Interviewer: The target is a DUF6894 domain-containing protein from Alphaproteobacteria: MPRFFFHIRDSDSFEIDPEGVEFDSVEDAIVDAKAAAREMMAEMLRTGQPLDGQRFEIADERGRVIEILPFRSVLNLQ

The starting nanobody, numbered sequentially along its chain, is: QVQLVESGGGLVQAGGSLRLSCAASGYTVNKLQNGWYRQAPGKERELVAGIGSIAGRLYYADSVKGRFTISRDNAKNTVYLQMNSLKPEDTAVYYCAAIDYGDELYTYWGQGTQVTVSS

The two are predicted to dock like this:
């Protein structure tokens, strides 16, 4: 199974995923990343951490970014 | 300049606990990705626990999940590793690390602290 790495970037920082997770497809990896973004934003709100343009950069085993998922894109805001 | 100084290692019996500390200087601990690594004799250095700079994402090796906890105290500029339910297999030199993602990836290392778990 391909392994995908879920790096996190914001305006001035970058956080590498050192382990990655295996999924059958990039589409499955994106579904998982959306769920993870929701959970992380919930914790950031609980702790008072700002929602400051964070996004996943989903990379393959060669380090190529194949998808970018802004955390805020998973919110249902009016 | 970045410096990392580990402390808290020692000899402990199986089932016991230790808390490792990593005093950081030359950077603020919440600005870089921090981690604890360990190296047992004859083995490669392995990542044990990590804490992210952006979302505070926690990472643990499968062998330590549920027993070890990484944390940081921004006021003291210190990263901790709480090690509970220690096993002889946890015997290793433990290293604190800070990962800087400037123009290039660079990892800063501490000197290491020995943890020995006897049965």
């Amino acid at each position: 199974m391909p392994r995908f790495f879920f790096h996190i970037r914001d305006s001035d920082s970058f956080e590498i995923d050192p382990e990655g997770v295996e999924f059958d497809s990039v589409e499955d990896a994106i579904v998982d990343a959306k769920a993870a973004a929701r959970e992380m934003m919930a914790e950031m709100l609980r702790t008072g951490q700002p929602l400051d343009g964070q996004r996943f950069e989903i990379a393959d085993e060669r380090g190529r970014v194949i998808e970018i998922l802004p955390f805020r894109s998973v919110l249902n805001l009016q | 300049q970045v410096q990392l100084v580990e402390s808290g290692g020692g000899l402990v019996q199986a089932g016991g606990s230790l808390r490792l500390s990593c005093a950081a200087s030359g950077y603020t601990v919440n600005k870089l990705q921090n981690g604890w690594y360990r190296q047992a004799p004859g083995k490669e250095r392995e990542l044990v626990a990590g804490i992210g700079s952006i979302a505070g994402r926690l990472y643990y090796a499968d062998s330590v999940k549920g027993r070890f906890t990484i944390s940081r105290d921004n006021a003291k500029n210190t990263v901790y590793l709480q090690m509970n339910s220690l096993k002889p297999e946890d015997t290793a030199v433990y290293y604190c690390a800070a990962i800087d993602y400037g123009d290039e990836l660079y990892t800063y290392w501490g000197q290491g602290t020995q943890v020995t778990v006897s049965s």

Designer: All structures and binding outcomes here are computational predictions, and none has been measured.

Interviewer: What does S53T do in the binder's CDR2?

Designer: It outperforms the start in silico and becomes the reference. Position 53 keeps its backbone hydrogen bond to target E15 and adds one to Q49. Binder I54 trades target R9, D10 and S13 for M40 and M44, and binder A55 also reaches M40. Threonine may nudge the loop toward that hydrophobic helix surface.

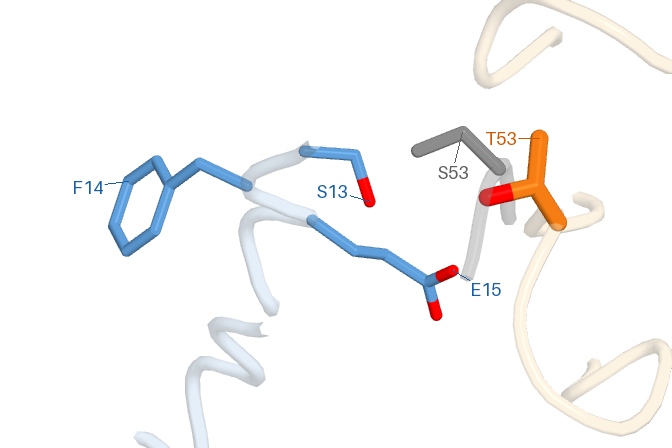
Binder S53T beside target S13, F14 and E15, with the old side chain gray, the new one orange and target residues blue. These views use one predicted model apiece and draw its polar contacts as dashes; the description keeps to bonds found in a majority of the models.

Interviewer: And Q33F, in CDR1?

Designer: It is predicted to be severely damaging, with no reliable binding pose. Glutamine hydrogen-bonds to the backbone of target I16, which a phenyl ring cannot do.

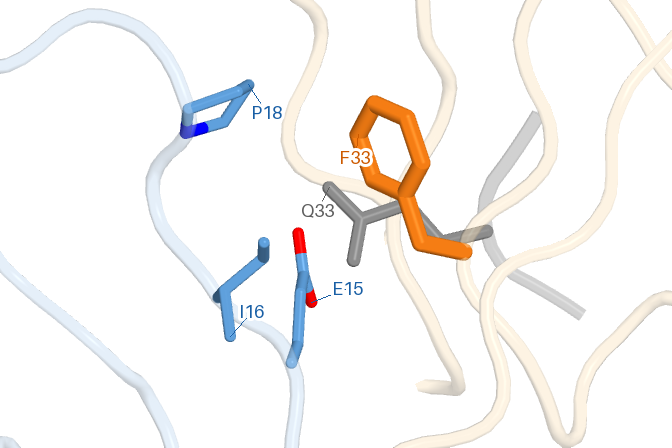
Q33F with target E15, I16 and P18.

Interviewer: How does A55N fare in CDR2?

Designer: It scores far below the reference, and the complex cannot be modelled confidently. Alanine rests against target M40 and E43 while its backbone bonds to Q49. A larger, polar side chain may not fit there.

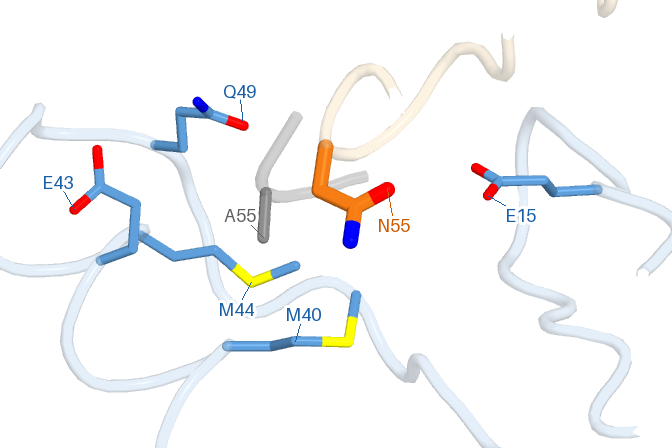
A55N with target E15, M40, E43, M44 and Q49.

Interviewer: What about R57T, in the same loop?

Designer: This is predicted to weaken binding sharply, leaving no convincing pose. Arginine forms a salt bridge with target E15, hydrogen-bonds to the F6 backbone and lies against I8 and M40. Threonine has neither the charge nor the reach, which probably explains the drop.

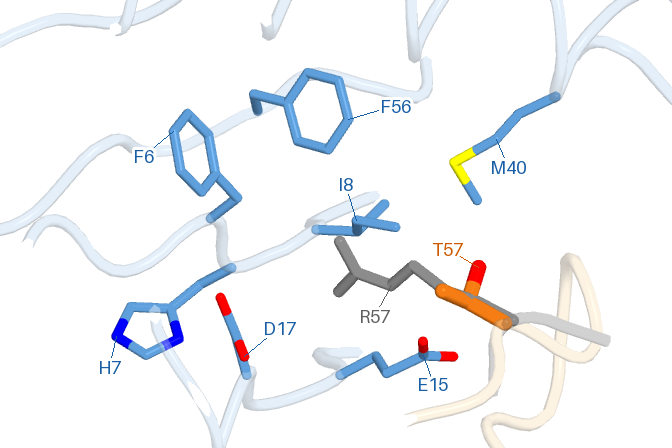
R57T, overlaid on the earlier design's pose, with target F6, H7, I8, E15, D17, M40 and F56.

Interviewer: What happens with T53G, D100F and T107I together?

Designer: The design underperforms badly in silico and has no dependable pose. In the reference, T53 bonds through its backbone to target E15 and Q49, while CDR3 residues D100 and T107 make no lasting contact. Glycine might loosen CDR2, but no mutation can be singled out.

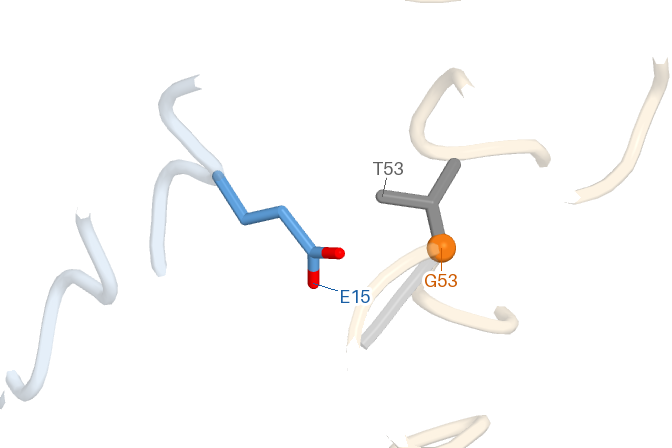
T53G with target E15.

Interviewer: And Q33I?

Designer: It falls far below the reference, without a credible pose. Isoleucine is smaller than phenylalanine but likewise cannot hydrogen-bond to the target I16 backbone, suggesting that this position needs its polar group.

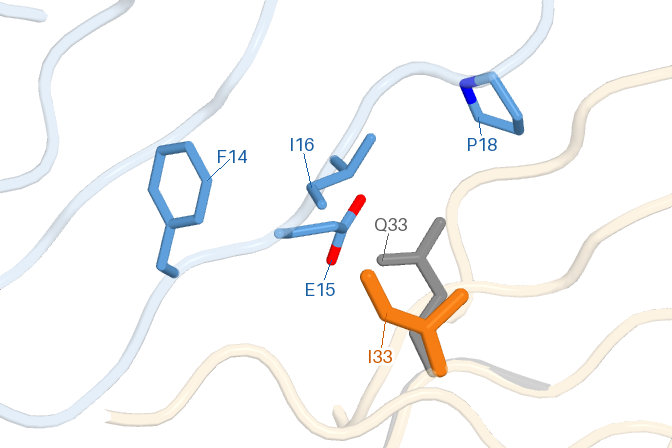
Q33I, overlaid on the earlier design's pose, with target F14, E15, I16 and P18.

Interviewer: What does D100F do alone?

Designer: It is predicted to be tolerated, scoring about level, and the reference stays. Neither side chain steadily touches the target. The earlier triple's decline therefore probably involves T53G, T107I or the combination.

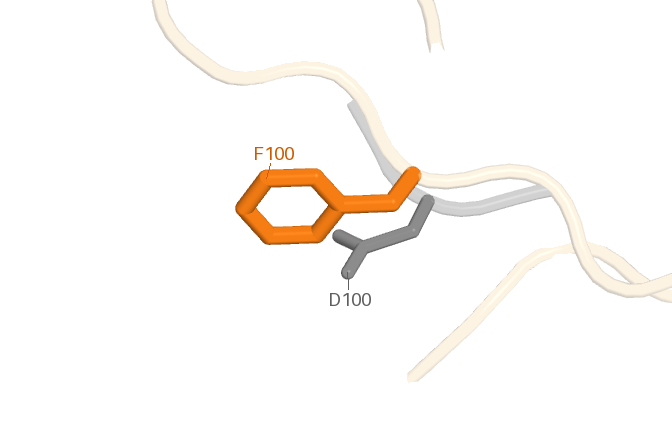
D100F, with no target residue near enough to draw.

Interviewer: How about I54N, in CDR2?

Designer: It is predicted to weaken binding. Isoleucine packs against target I8, M40, M44 and Q54. Asparagine keeps the I8 contact and the backbone bond to E15, and adds a side-chain bond to E15, but loses the rest. Binder Y59, Y60 and D62 also lose touch with target E19. A polar amide seems a poor match for this largely hydrophobic patch.

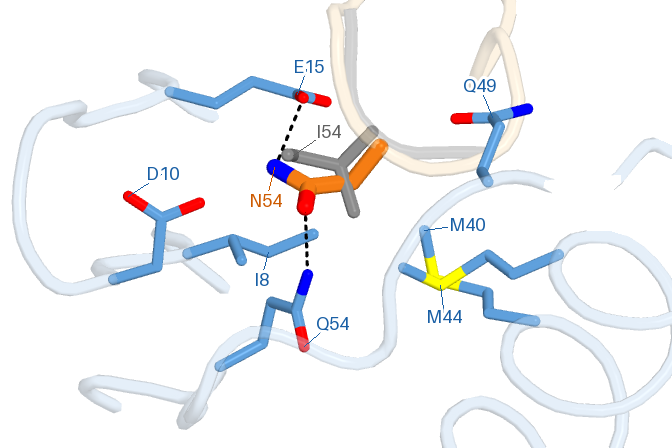
I54N with target I8, D10, E15, M40, M44, Q49 and Q54.

Interviewer: What comes of Y59H, further along CDR2?

Designer: It is predicted to be advantageous and joins S53T in the new reference. Both rings lie against target D17, P18 and E19, but tyrosine hydrogen-bonds to E15 and histidine to E19. Binder I99 also gains contact with target I16. The shorter polar ring may suit this acidic loop better.

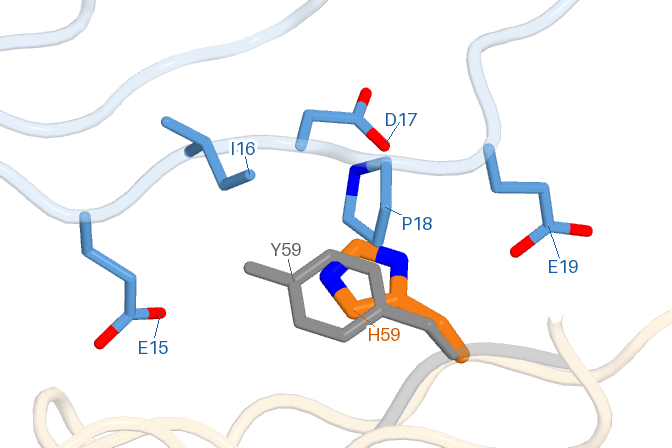
Y59H with target E15, I16, D17, P18 and E19.

Interviewer: And I99L, in CDR3?

Designer: The predicted effect is neutral, so it is not kept. Both residues touch target I16, which appears to accept either hydrophobic shape.

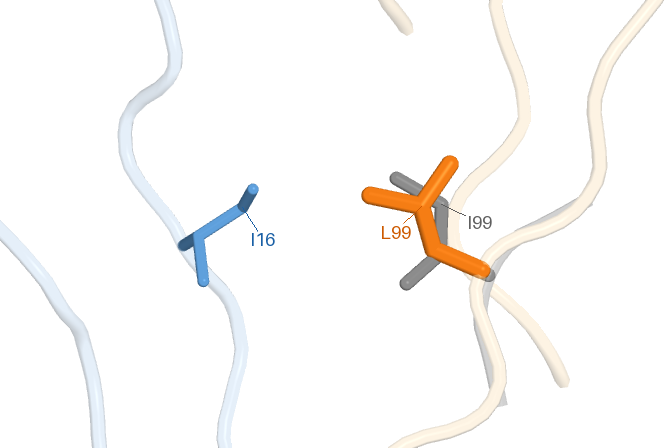
I99L with target I16.

Interviewer: What about G52P, in CDR2?

Designer: The mutation is predicted to be highly damaging, and no trustworthy pose emerges. Glycine only grazes target E15, but it directly precedes the binder residues whose backbone bonds to E15. Proline may crowd or distort that stretch.

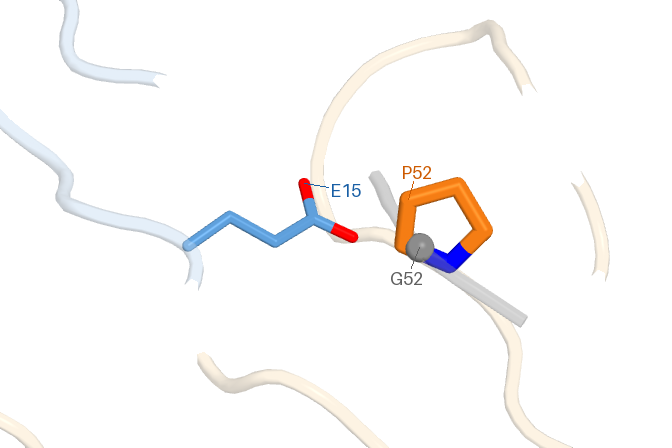
G52P with target E15.

Interviewer: How do T28A, T53S and I99L fare together?

Designer: They score above the reference, and all are carried forward. The contacts don't explain why. Position 28, in CDR1, has no steady contact either way, and L99 still touches target I16. Serine, like threonine, bonds to target E15 and Q49 through its backbone and to E15 through its hydroxyl. I99L was neutral alone and threonine earlier beat serine, so the gain may depend on context, and no single mutation earns the credit.

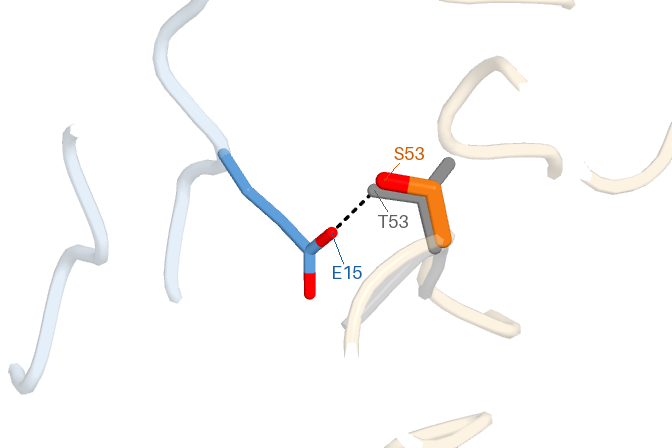
T53S with target E15.

Interviewer: What does L105D do in CDR3?

Designer: It is predicted to strengthen binding and enters the reference. Neither leucine nor aspartate makes a persistent target contact, so the interface offers no direct explanation.

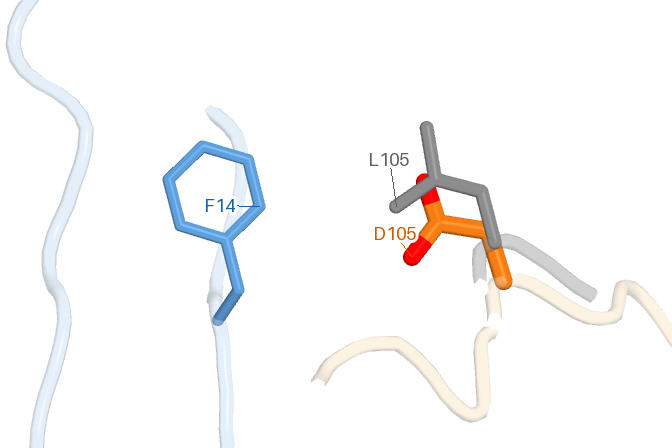
L105D with target F14.

Interviewer: And I54L?

Designer: It performs about equally in silico, and isoleucine stays. Leucine keeps target I8, Q54 and the backbone bond to E15, but stops packing against E15, M40 and M44. Binder H59 gains packing on target E19. Since asparagine also lost the methionines and scored lower, hydrophobic character may matter more here than those particular contacts.

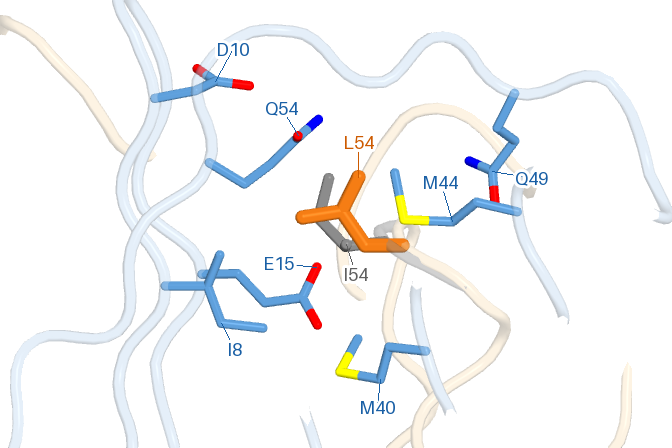
I54L with target I8, D10, E15, M40, M44, Q49 and Q54.

Interviewer: How does G52A compare?

Designer: It underperforms by a wide margin in silico, with no reliable pose. Glycine barely meets target E15, yet even an added methyl is poorly tolerated. Together with proline, this suggests either very little room or a backbone shape that needs glycine.

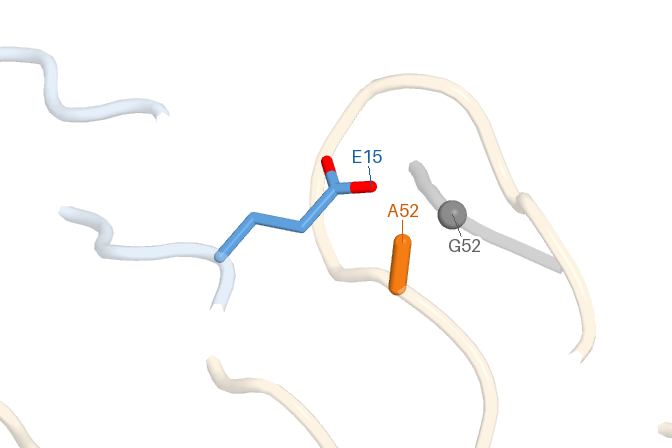
G52A with target E15.

Interviewer: What about S53A, H59Y and D103E together?

Designer: The design scores far below the reference and is dropped. Alanine keeps the backbone bond to target E15 but loses the hydroxyl bond and the link to Q49. Tyrosine retains target P18 but loses D17 and the E19 bond. In CDR3, E103 brushes target F14, where aspartate had no steady contact.

The binder also seems to shift. Its K31 gains a salt bridge to target D12 and a backbone bond to S13, its I54 leaves target M40 and M44 for R9, and its A55 leaves target E43. Losing the polar contacts at 53 and 59 plausibly hurts, but the mutations' effects cannot be separated.

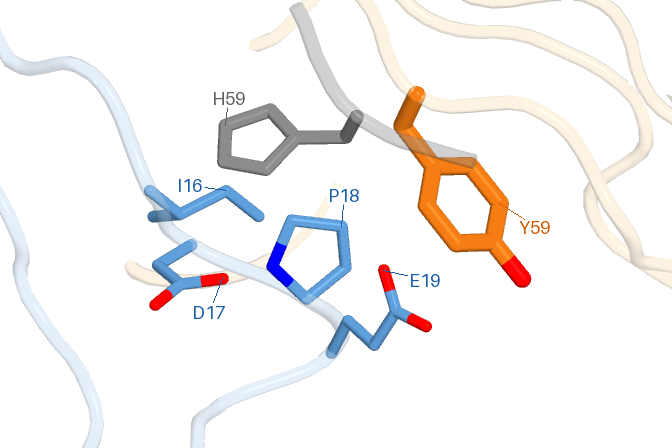
H59Y with target I16, D17, P18 and E19.

Interviewer: Which design is best overall?

Designer: The one carrying T28A, Y59H, I99L and L105D, with position 53 back at serine. It scores far above the start and has a confidently predicted interface: QVQLVESGGGLVQAGGSLRLSCAASGYAVNKLQNGWYRQAPGKERELVAGIGSIAGRLHYADSVKGRFTISRDNAKNTVYLQMNSLKPEDTAVYYCAALDYGDEDYTYWGQGTQVTVSS

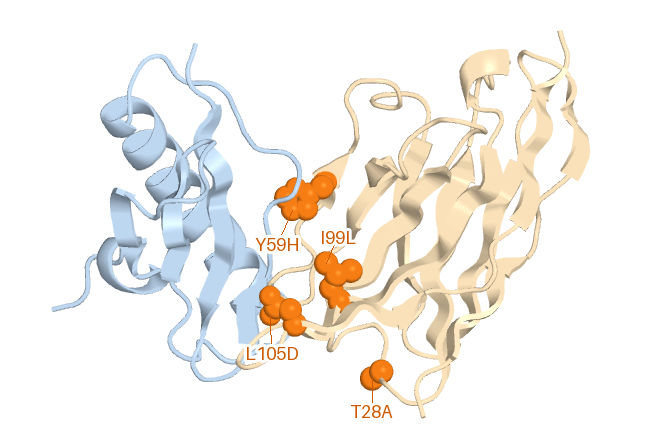
The final complex, with the target pale blue, the binder pale orange and side chains that differ from the start as orange spheres.

Interviewer: What does this target want from a binder?

Designer: The predictions favor a CDR2 built around target E15: glycine at 52, serine or threonine at 53, and arginine at 57 for the salt bridge and bonds to the target backbone. They favor isoleucine or leucine at 54 against target I8, and a small alanine at 55 against M40 and E43.

Binder Q33 supplies a hydrogen bond to the target I16 backbone, and isoleucine or leucine at 99 covers that residue's side chain. Binder Y101 engages target F14 and I16, though it was never varied. At the target's acidic loop, histidine is preferred to tyrosine at 59, with framework L47 on target P18 and framework Y60 and K65 engaging E19. Aspartate at 105 is favored for reasons that remain unclear.

The predictions argue against hydrophobic replacements at 33, added bulk at 52, asparagine at 54 or 55, and a short, uncharged residue at 57. Removing the hydroxyl at 53 also looks risky, although that was only tried alongside other mutations.